The target is a DNA-binding helix-turn-helix protein from Phascolarctobacterium, possibly just one domain of it: MFAEKYRSIGLNILYYRRLKGLSQEALSIKAGLTRSYISKIERGAARCGLEVFFLIAQALEVDPAELISDLPPGTESAQK

The starting binder is a nanobody of 123 residues: QVQLQESGGGLVQPGGSLRLSCAASGDFDSIDLVGWYRQAPGHQRELVAVKPSGRYGGYTESVKGRFTISRDNARKMVYLQMNSLKPEDTAVYYCNAASAYPYSPSGEVIDYWGQGTQVTVSS

Predicted complex (target, then binder):
């Protein structure tokens, strides 16, 4: 049931990390986590709890709602 | 494994438009994130646009409202529509495709890159 949702959250984290110009290592340092754990989260291989989730959102400087959303804002082409 | 080839670069006047194309071969369906980067002489490569599979794209601030990234899975293509071009947009543009598959030895996302296409905006 929720595996697809965790994969979606991981993809959003990957997306925002790249948009912000951060490596996995840089994000892990900012969030107080390991790079390995960030990698697992981005791939949907780890199901982080709420505290880790909010630490990542804070480190990315994005609204946590954007990490849960299936449709991040930003382009008219996504309608297709 | 994915191979990428860009096309559509060229010389254009300020205010003009170009559409960059990126043809993918190989396992394009495994690609989670596509993007465009650019590198001007004397500068580091910088992000232009990034788009998750099946979702809206994001853009660096200097190109918002002028550039649009899109992905066509049936044709295995990534596009960058560039409008209202400025001399500051002059660079080599690189197509990027990324897979978050777990088999990278470093644990990092696996990236594929094209060879680049030159865009020159001059008055």
């Amino acid at each position: 049931m929720f595996a697809e949702k965790y994969r979606s959250i991981g993809l959003n984290i990957l997306y925002y990390r790249r948009l912000k110009g951060l490596s996995q290592e840089a994000l892990s340092i900012k969030a107080g986590l390991t790079r390995s754990y960030i990698s697992k989260i981005e791939r949907g291989a780890a199901r982080c709890g709420l505290e880790v989730f909010f630490l990542i959102a804070q480190a990315l400087e994005v609204d946590p709602a954007e990490l849960i959303s299936d449709l991040p804002p930003g382009t008219e082409s996504a309608q297709k | 494994q994915v191979q990428l080839q860009e096309s559509g670069g060229g010389l254009v006047q300020p205010g003009g438009s170009l559409r960059l194309s990126c043809a993918a071969s190989g396992d394009f369906d495994s690609i989670d994130l596509v993007g465009w980067y650019r590198q001007a002489p004397g500068h580091q490569r910088e992000l232009v646009a990034v788009k998750p599979s099946g979702r809206y794209g994001g853009y660096t601030e200097s190109v918002k409202g002028r550039f649009t990234i899109s992905r066509d899975n049936a044709r295995k293509m990534v596009y960058l529509q560039m409008n209202s071009l400025k001399p500051e947009d002059t660079a080599v543009y690189y197509c990027n495709a990324a897979s978050a598959y777990p088999y990278s030895p470093s644990g990092e996302v696996i990236d594929y890159w094209g060879q680049g296409t030159q865009v020159t905006v001059s008055s």

The site is mostly helical. One target helix presents Leu11, Leu14, Tyr15 and Leu19, with Arg7 and Arg18 on either side. Arg35 and Arg43 lie in another helical stretch, and the target's C-terminal tail runs alongside the site.

At the start, the nanobody's CDR1 sets Leu33 against the target's Leu14, Tyr15 and Arg18, and pairs Asp32 with the target's Arg7. CDR2 covers the target's Tyr15 and reaches the tail, while CDR3 meets the target's Arg18, Arg35 and Arg43. Residues are numbered sequentially along each chain, not by an antibody scheme.

Nothing here is measured in a lab: both the structures and the effect of each swap are predictions. Each step is compared with the baseline, the best design up to that point.

The first step swaps the binder's Tyr56 to Phe, in CDR2, and the design ranks about the same. Tyrosine lies along the target's tail at Pro72, Gly74, Thr75 and Ala78, whereas phenylalanine rests only on Gly74. The hydroxyl and the wider contact apparently count for little in this pose. Tyr56 stays.

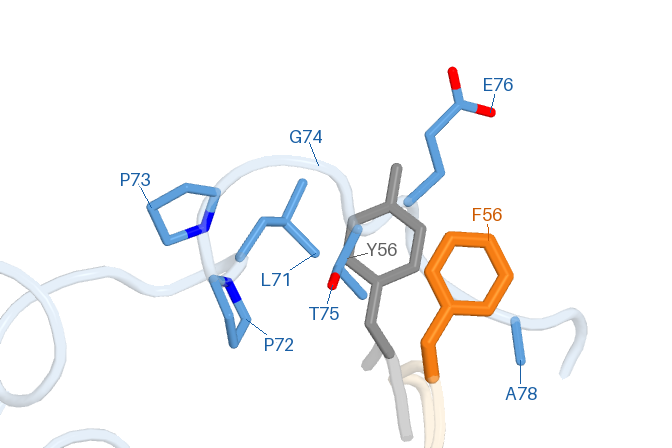
Tyr56 to Phe beside the target's Pro72, Gly74, Thr75 and Ala78, with the old side chain in gray, the new one in orange and target residues in blue. These views use one predicted model apiece and draw its polar contacts as dashes; the text goes by what most predictions agree on, which may be fewer bonds.

Next come two CDR3 swaps, Ala100 to Val and Ser104 to Asp, and together they rank better. Valine keeps alanine's contact with the target's Arg43 and offers it more nonpolar surface. Ser104 has no consistent contact, but Asp104 hydrogen bonds to that arginine through its backbone. The binder's Glu108 also gains a salt bridge to the target's Arg35.

A more acidic loop plausibly suits this arginine-rich patch, though neither swap can be credited alone. Both enter the baseline.

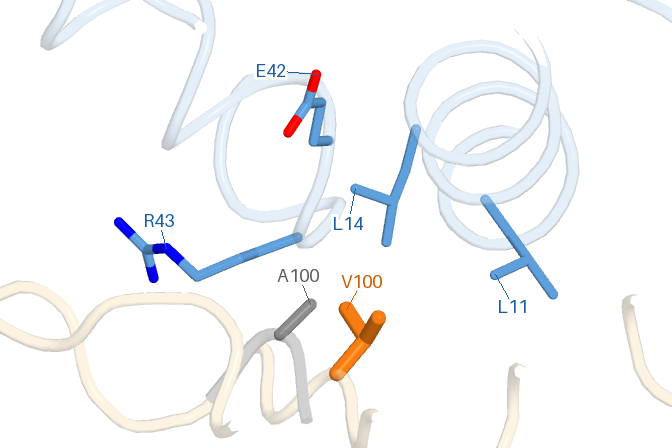
Ala100 to Val, with the target's Leu11, Leu14, Glu42 and Arg43.

Swapping Tyr56 to Gln leaves the ranking essentially unchanged. In this baseline the tyrosine rests on the target's Ser77 and Ala78, while glutamine only grazes the target's Tyr15. The binder's Asp104 also loses its bond to the target's Arg43. Neither that bond nor an aromatic ring at 56 seems essential at this stage. The baseline keeps tyrosine.

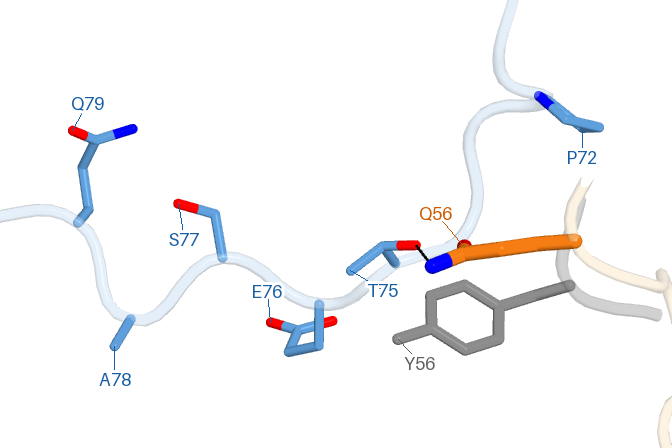
Tyr56 to Gln near the target's Pro72, Ser77, Ala78 and Gln79.

With Pro52 to His, also in CDR2, the design ranks higher. Proline touches only the target's Tyr15 in this baseline. Histidine lies against both Leu11 and Tyr15 and hydrogen bonds to the target's Asn12. Its flat ring with polar nitrogens looks well matched to a spot where nonpolar side chains border an amide.

The neighboring residues gain contacts too. The binder's Gly54 forms a backbone-to-backbone hydrogen bond with the target's Leu71, and its Arg55 settles against the target's Tyr15 and bonds to the backbone of Glu66. Asp104 again lets go of the target's Arg43. His52 is carried forward.

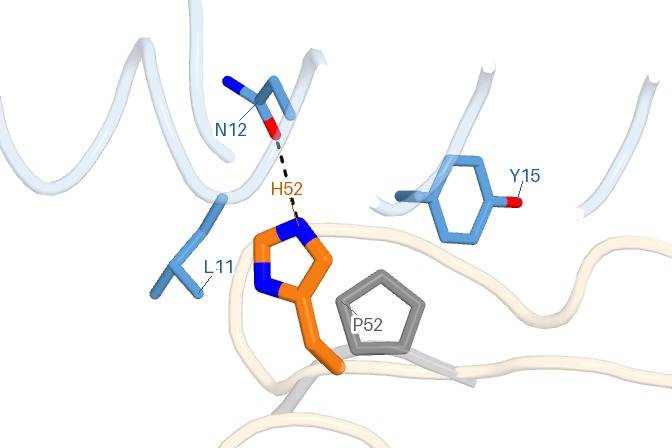
Pro52 to His, with the target's Leu11, Asn12 and Tyr15.

One residue earlier, Lys51 to Phe ranks far worse. Lysine lies against the target's Glu76 and hydrogen bonds to its backbone, while phenylalanine finds no lasting partner. Three more hydrogen bonds disappear: from the binder's Gly54, Arg55 and Asn96 to the target's Leu71, Ser69 and Arg18, respectively. The long, positively charged side chain may help hold the tail beside CDR2, which a ring without a hydrogen bond donor could not do in the same way. Lys51 remains.

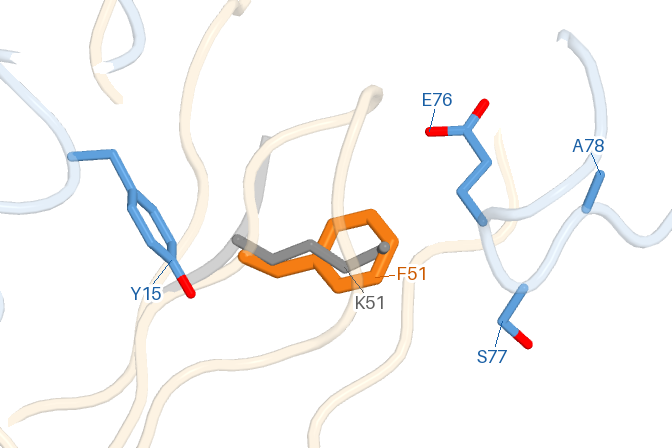
Lys51 to Phe near the target's Tyr15, Glu76, Ser77 and Ala78.

In CDR1, Asp32 to Leu is computed to be unfavorable. Aspartate forms a salt bridge with the target's Arg7 and touches Leu11. Leucine keeps Leu11 and adds Leu14, but cannot pair with the arginine. New hydrogen bonds appear from the binder's Arg55 and Thr68 to the target's Tyr16 and Gln79, yet the design still falls behind. A complementary charge seems worth more here than extra nonpolar contact, and Asp32 is kept.

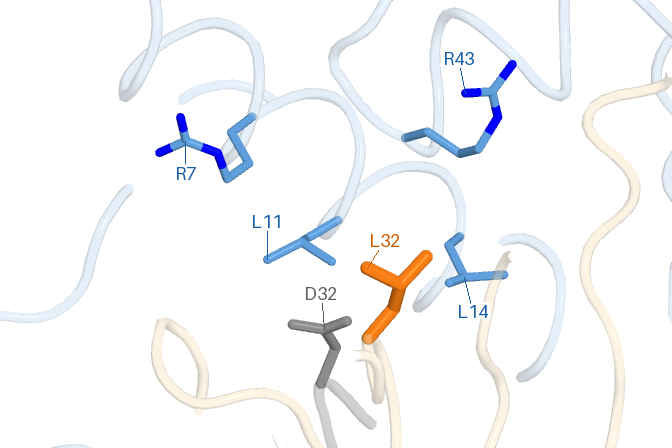
Asp32 to Leu, with the target's Arg7, Leu11, Leu14 and Arg43.

The next step combines Gly54 to Leu in CDR2 with Tyr101 to Trp in CDR3, and it ranks much lower. Position 54 trades its backbone bond to the target's Leu71 for contact with Ser8. Tryptophan reaches the target's Arg43, where tyrosine has no steady partner. The pose moves, however, separating the binder's Tyr56 from the target's Leu71 and its Asn96 from the target's Arg18.

Glycine may allow a close backbone approach that leucine obstructs, but the tryptophan could also be responsible. Neither swap is retained.

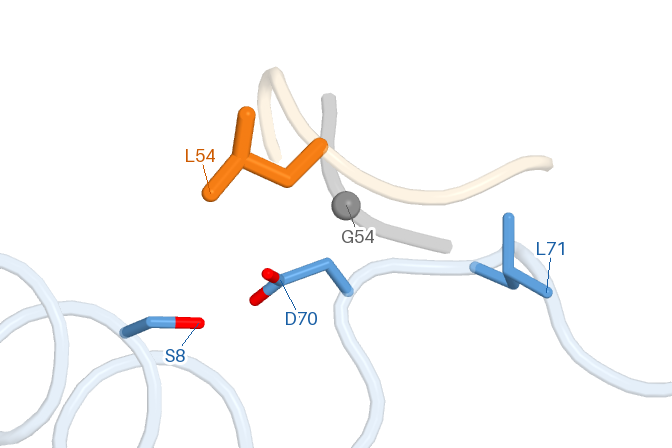
Gly54 to Leu, with the target's Ser8, Asp70 and Leu71.

Gly58 to Phe and Tyr59 to Asn, made together in CDR2, also rank far below the baseline. Gly58 hydrogen bonds through its backbone to the target's Tyr15, and Tyr59 brushes the target's Leu19. Afterward the binder sits differently, with Phe58 skimming the target's Asp70 to Pro72, and Asn59 skimming Tyr15, Pro72 and Pro73.

The binder's Val50 leaves the target's Leu19, its Arg55 leaves Tyr15, and the bond from Gly54 breaks. There may be no room for a ring at 58, although the pair cannot be separated. The baseline stands.

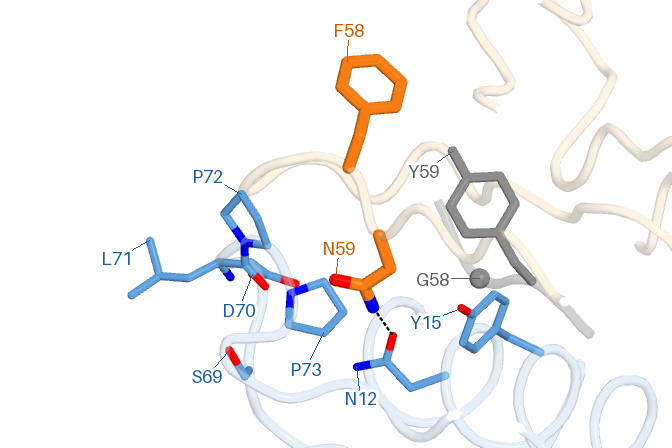
Gly58 to Phe and Tyr59 to Asn near the target's Tyr15, Asp70, Leu71 and Pro72, with the old binder laid onto the new pose.

Pairing His52 to Asn with Arg55 to Asp is computed to be strongly unfavorable. Asparagine gives up histidine's contacts with the target's Leu11 and Asn12, keeping only a light touch on Tyr15 and the tail prolines. Arg55 has a large network on the target: it lies against Tyr15 and Tyr16, forms a salt bridge with Glu66, and hydrogen bonds to Asn12 and the backbones of Glu66 and Ser69. Aspartate holds none of these.

The pose shifts, and the binder's Gly54 and Tyr56 both lose the target's Leu71. Reversing the charge opposite a glutamate is a likely cause, though the smaller residue at 52 may contribute. Both swaps are dropped.

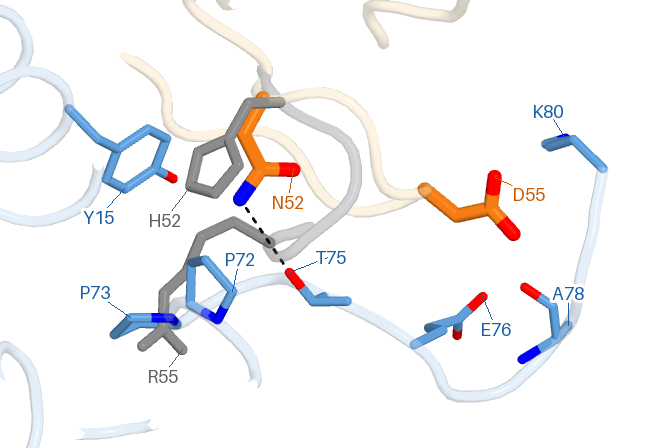
Arg55 to Asp and His52 to Asn near the target's Tyr15, Pro72 and Pro73, with the old binder laid onto the new pose.

Back at position 56, Tyr56 to Gly ranks lower. In the current baseline, tyrosine rests on the target's Leu71 and Gln79 and makes a backbone hydrogen bond to Tyr15. Glycine only brushes the target's Tyr15, Pro72 and Pro73. The binder's Arg55 moves off the target's Tyr15 and gains Asp70, and the bond from Gly54 is lost.

Since phenylalanine and glutamine were tolerated on earlier baselines, the loop may simply need a sizable side chain here, or tyrosine may matter more now that His52 is present. Tyr56 stays.

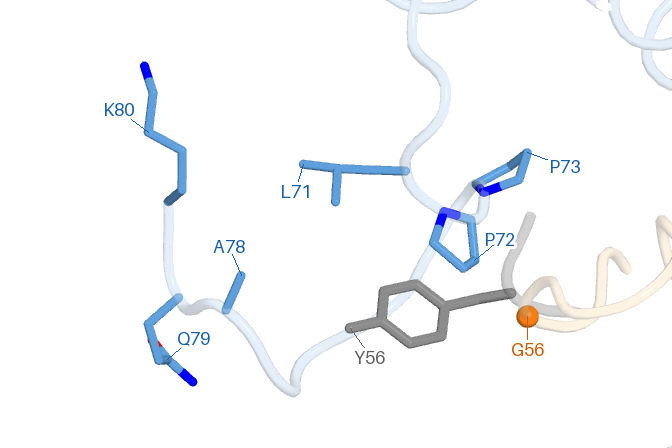
Tyr56 to Gly beside the target's Leu71, Pro72, Pro73 and Gln79.

Ser106 to Tyr, in CDR3, ranks worse. Neither side chain has a steady contact with the target in this comparison. The losses show up in CDR2, where His52 leaves the target's Tyr15, and Gly54 and Tyr56 leave the target's Leu71. The contacts do not explain why a swap in one loop disturbs another. Serine is kept.

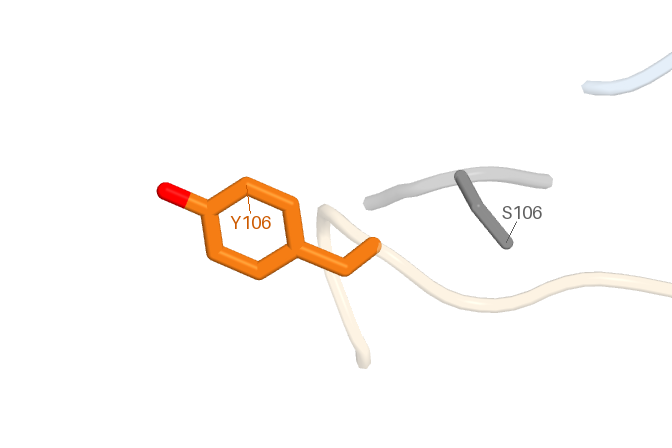
Ser106 to Tyr, with the old binder laid onto the new pose and no target residue close enough to draw.

The swap of Leu33 to Asp, in CDR1, ranks far lower. Leucine nestles among the target's Leu14, Tyr15 and Arg18, and with aspartate the prediction finds no reliable way to place the binder. The arginine might look like a partner for an acid, but the surroundings are largely nonpolar, and burying a charge there is probably too costly. Leu33 remains.

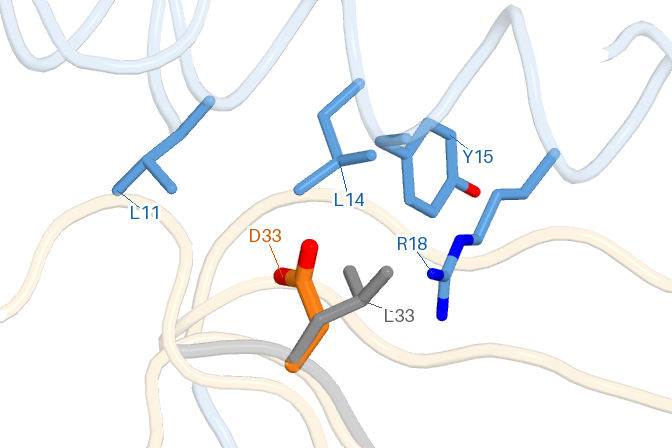
Leu33 to Asp by the target's Leu11, Leu14, Tyr15 and Arg18, with the variant laid onto the earlier design's pose.

Tyr56 to Asp is computed to be unfavorable. Tyrosine's contacts with the target's Leu71 and Gln79 and its backbone bond to Tyr15 give way to glancing touches on Tyr15, Pro72, Pro73 and Thr75. The binder's Gly54 and Arg55 lose their bonds to the target's backbone at Leu71 and Ser69. Glycine and aspartate are both short, while the tolerated residues are larger and neutral, so reach may be what matters, with the caveat that the baselines differ. The swap is not kept.

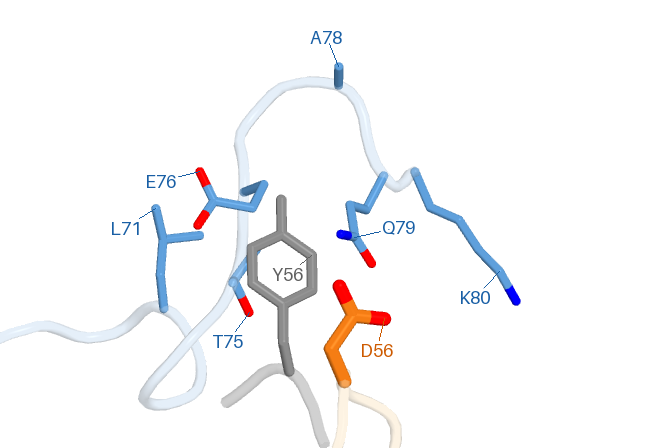
Tyr56 to Asp beside the target's Leu71, Thr75, Ala78 and Gln79.

In CDR3, Val109 to Ile ranks better. Valine only just reaches the target's Leu14 and Arg18, whereas isoleucine sits firmly against Leu14 and Arg43. One extra carbon appears to fill a gap while preserving the branched, nonpolar character of the side chain. Ile109 joins the baseline.

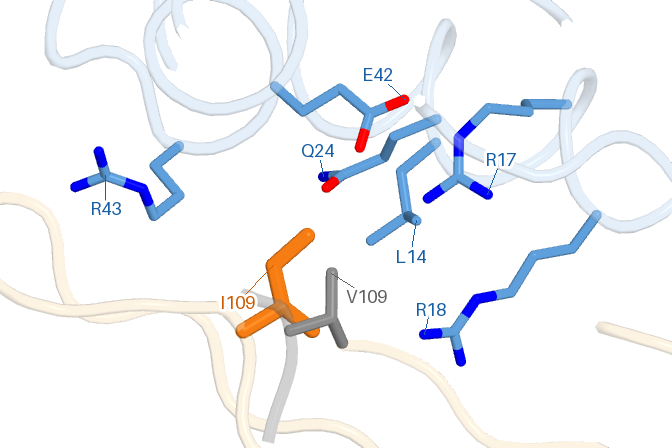
Val109 to Ile, with the target's Leu14, Arg18, Glu42 and Arg43.

Leu33 to Phe, combined with Tyr59 to Gln, ranks much worse. Phenylalanine keeps the target's Leu14 and Tyr15 and adds Leu11, but loses Arg18. Glutamine drops Tyr59's faint contacts with the target's Leu19 and Gln79. The binder shifts, its Gly54 loses the target's Leu71, and its Arg55 loses Tyr15 and the backbone of Glu66.

The ring may be too bulky for leucine's place. However, both variants that replace Tyr59 fall sharply, so that swap could matter too. The baseline is unchanged.

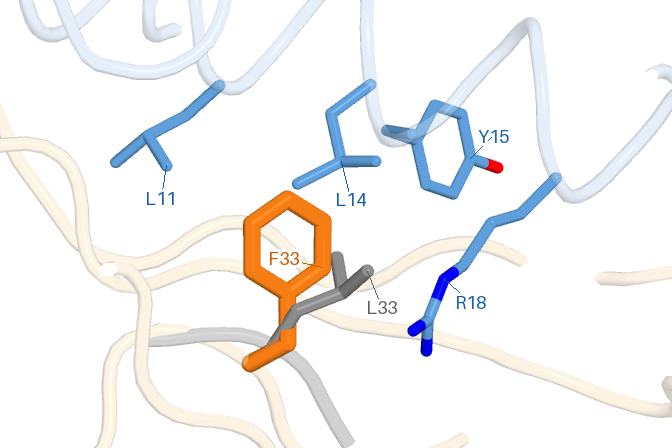
Leu33 to Phe, with the target's Leu11, Leu14, Tyr15 and Arg18.

Leu33 to Ile together with Gly54 to Asp is computed to be very unfavorable. Isoleucine holds the target's Leu14 and Tyr15 but, like phenylalanine, misses Arg18. Asp54 loses the backbone bond to the target's Leu71 and merely grazes Pro72, and the binder's Arg55 comes away from the target's Tyr15 and Glu66. The cause could be the different branching at 33, the added side chain at 54, or both. Neither is carried forward.

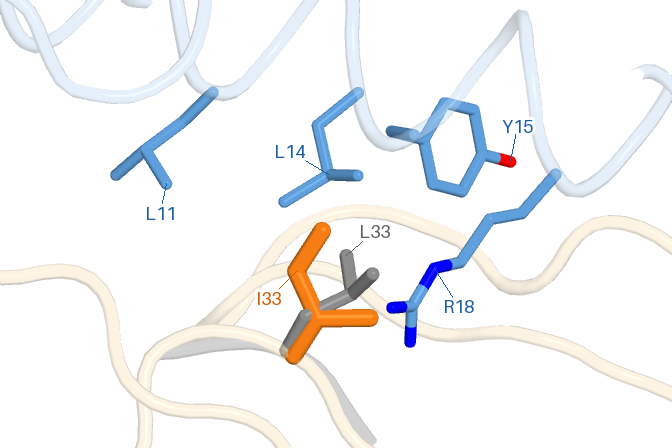
Leu33 to Ile, with the target's Leu11, Leu14, Tyr15 and Arg18.

With Leu33 to Asp and His52 to Phe, the design ranks far worse. No dependable pose emerges, so nothing can be seen to replace leucine's contacts with the target's Leu14, Tyr15 and Arg18, or histidine's with Leu11, Asn12 and Tyr15. Asp33 alone has the same effect, so this step shows only that Phe52 does not rescue it. Both swaps are set aside.

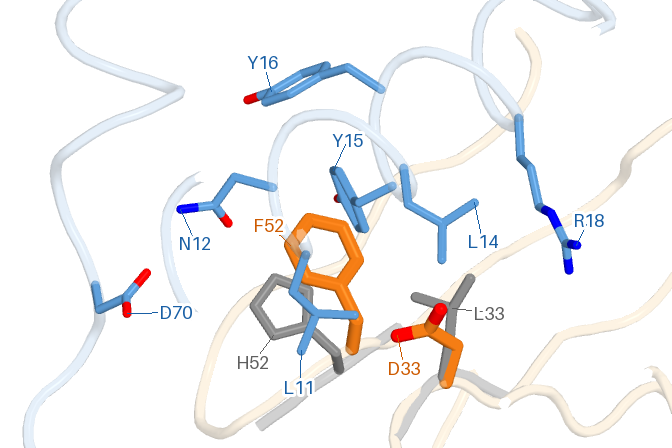
His52 to Phe and Leu33 to Asp near the target's Leu11, Asn12, Leu14, Tyr15 and Arg18, with the variant laid onto the earlier design's pose.

The best design overall carries Pro52 to His, Ala100 to Val, Ser104 to Asp and Val109 to Ile. It ranks far higher than the start, and its interface is predicted with confidence.

Its sequence is: QVQLQESGGGLVQPGGSLRLSCAASGDFDSIDLVGWYRQAPGHQRELVAVKHSGRYGGYTESVKGRFTISRDNARKMVYLQMNSLKPEDTAVYYCNAASVYPYDPSGEIIDYWGQGTQVTVSS

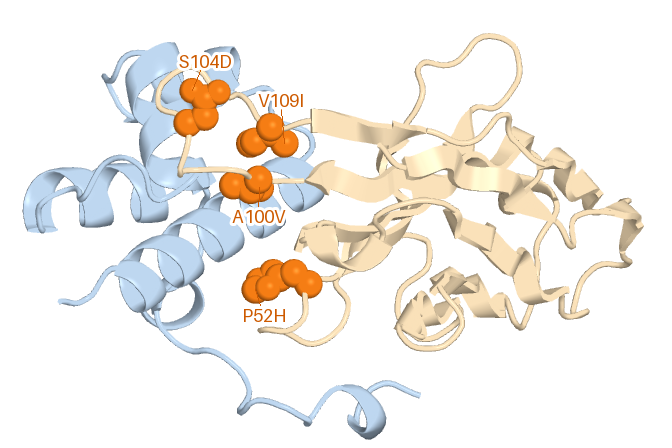
The whole final complex, with the target in pale blue, the binder in pale orange and the side chains that differ from the start as orange spheres.

For this target, the predictions favor a snug nonpolar cover over the helix bearing Leu11, Leu14, Tyr15 and Leu19. The binder supplies it with Leu33 and Ile109, supported by Leu47 and Val50. At position 52 they favor histidine, which can lie against that surface while hydrogen bonding to the target's Asn12.

Around this core, the modelled interface uses complementary charges. The binder's Glu108 and Asp111 pair with the target's Arg35 and Arg18, and its Arg55 pairs with the target's Glu66. Aspartate is preferred to leucine at 32, near the target's Arg7, although that salt bridge is not seen in the final model. Val100 and Asp104 are favored as a pair on the Arg43 side.

In CDR2, the predictions favor keeping lysine at 51 and a sizable neutral residue at 56. The backbones of Gly54 and Gly58 bond to the target's Leu71 and Tyr15, so both are safest left as glycine, though neither was changed alone. The swaps to avoid are an acid at 33, a short residue at 56, and an aromatic ring at 51 or 106. More broadly, be wary of anything that pulls CDR2 away from the target's Leu71, a loss shared by most of the lower-ranking designs.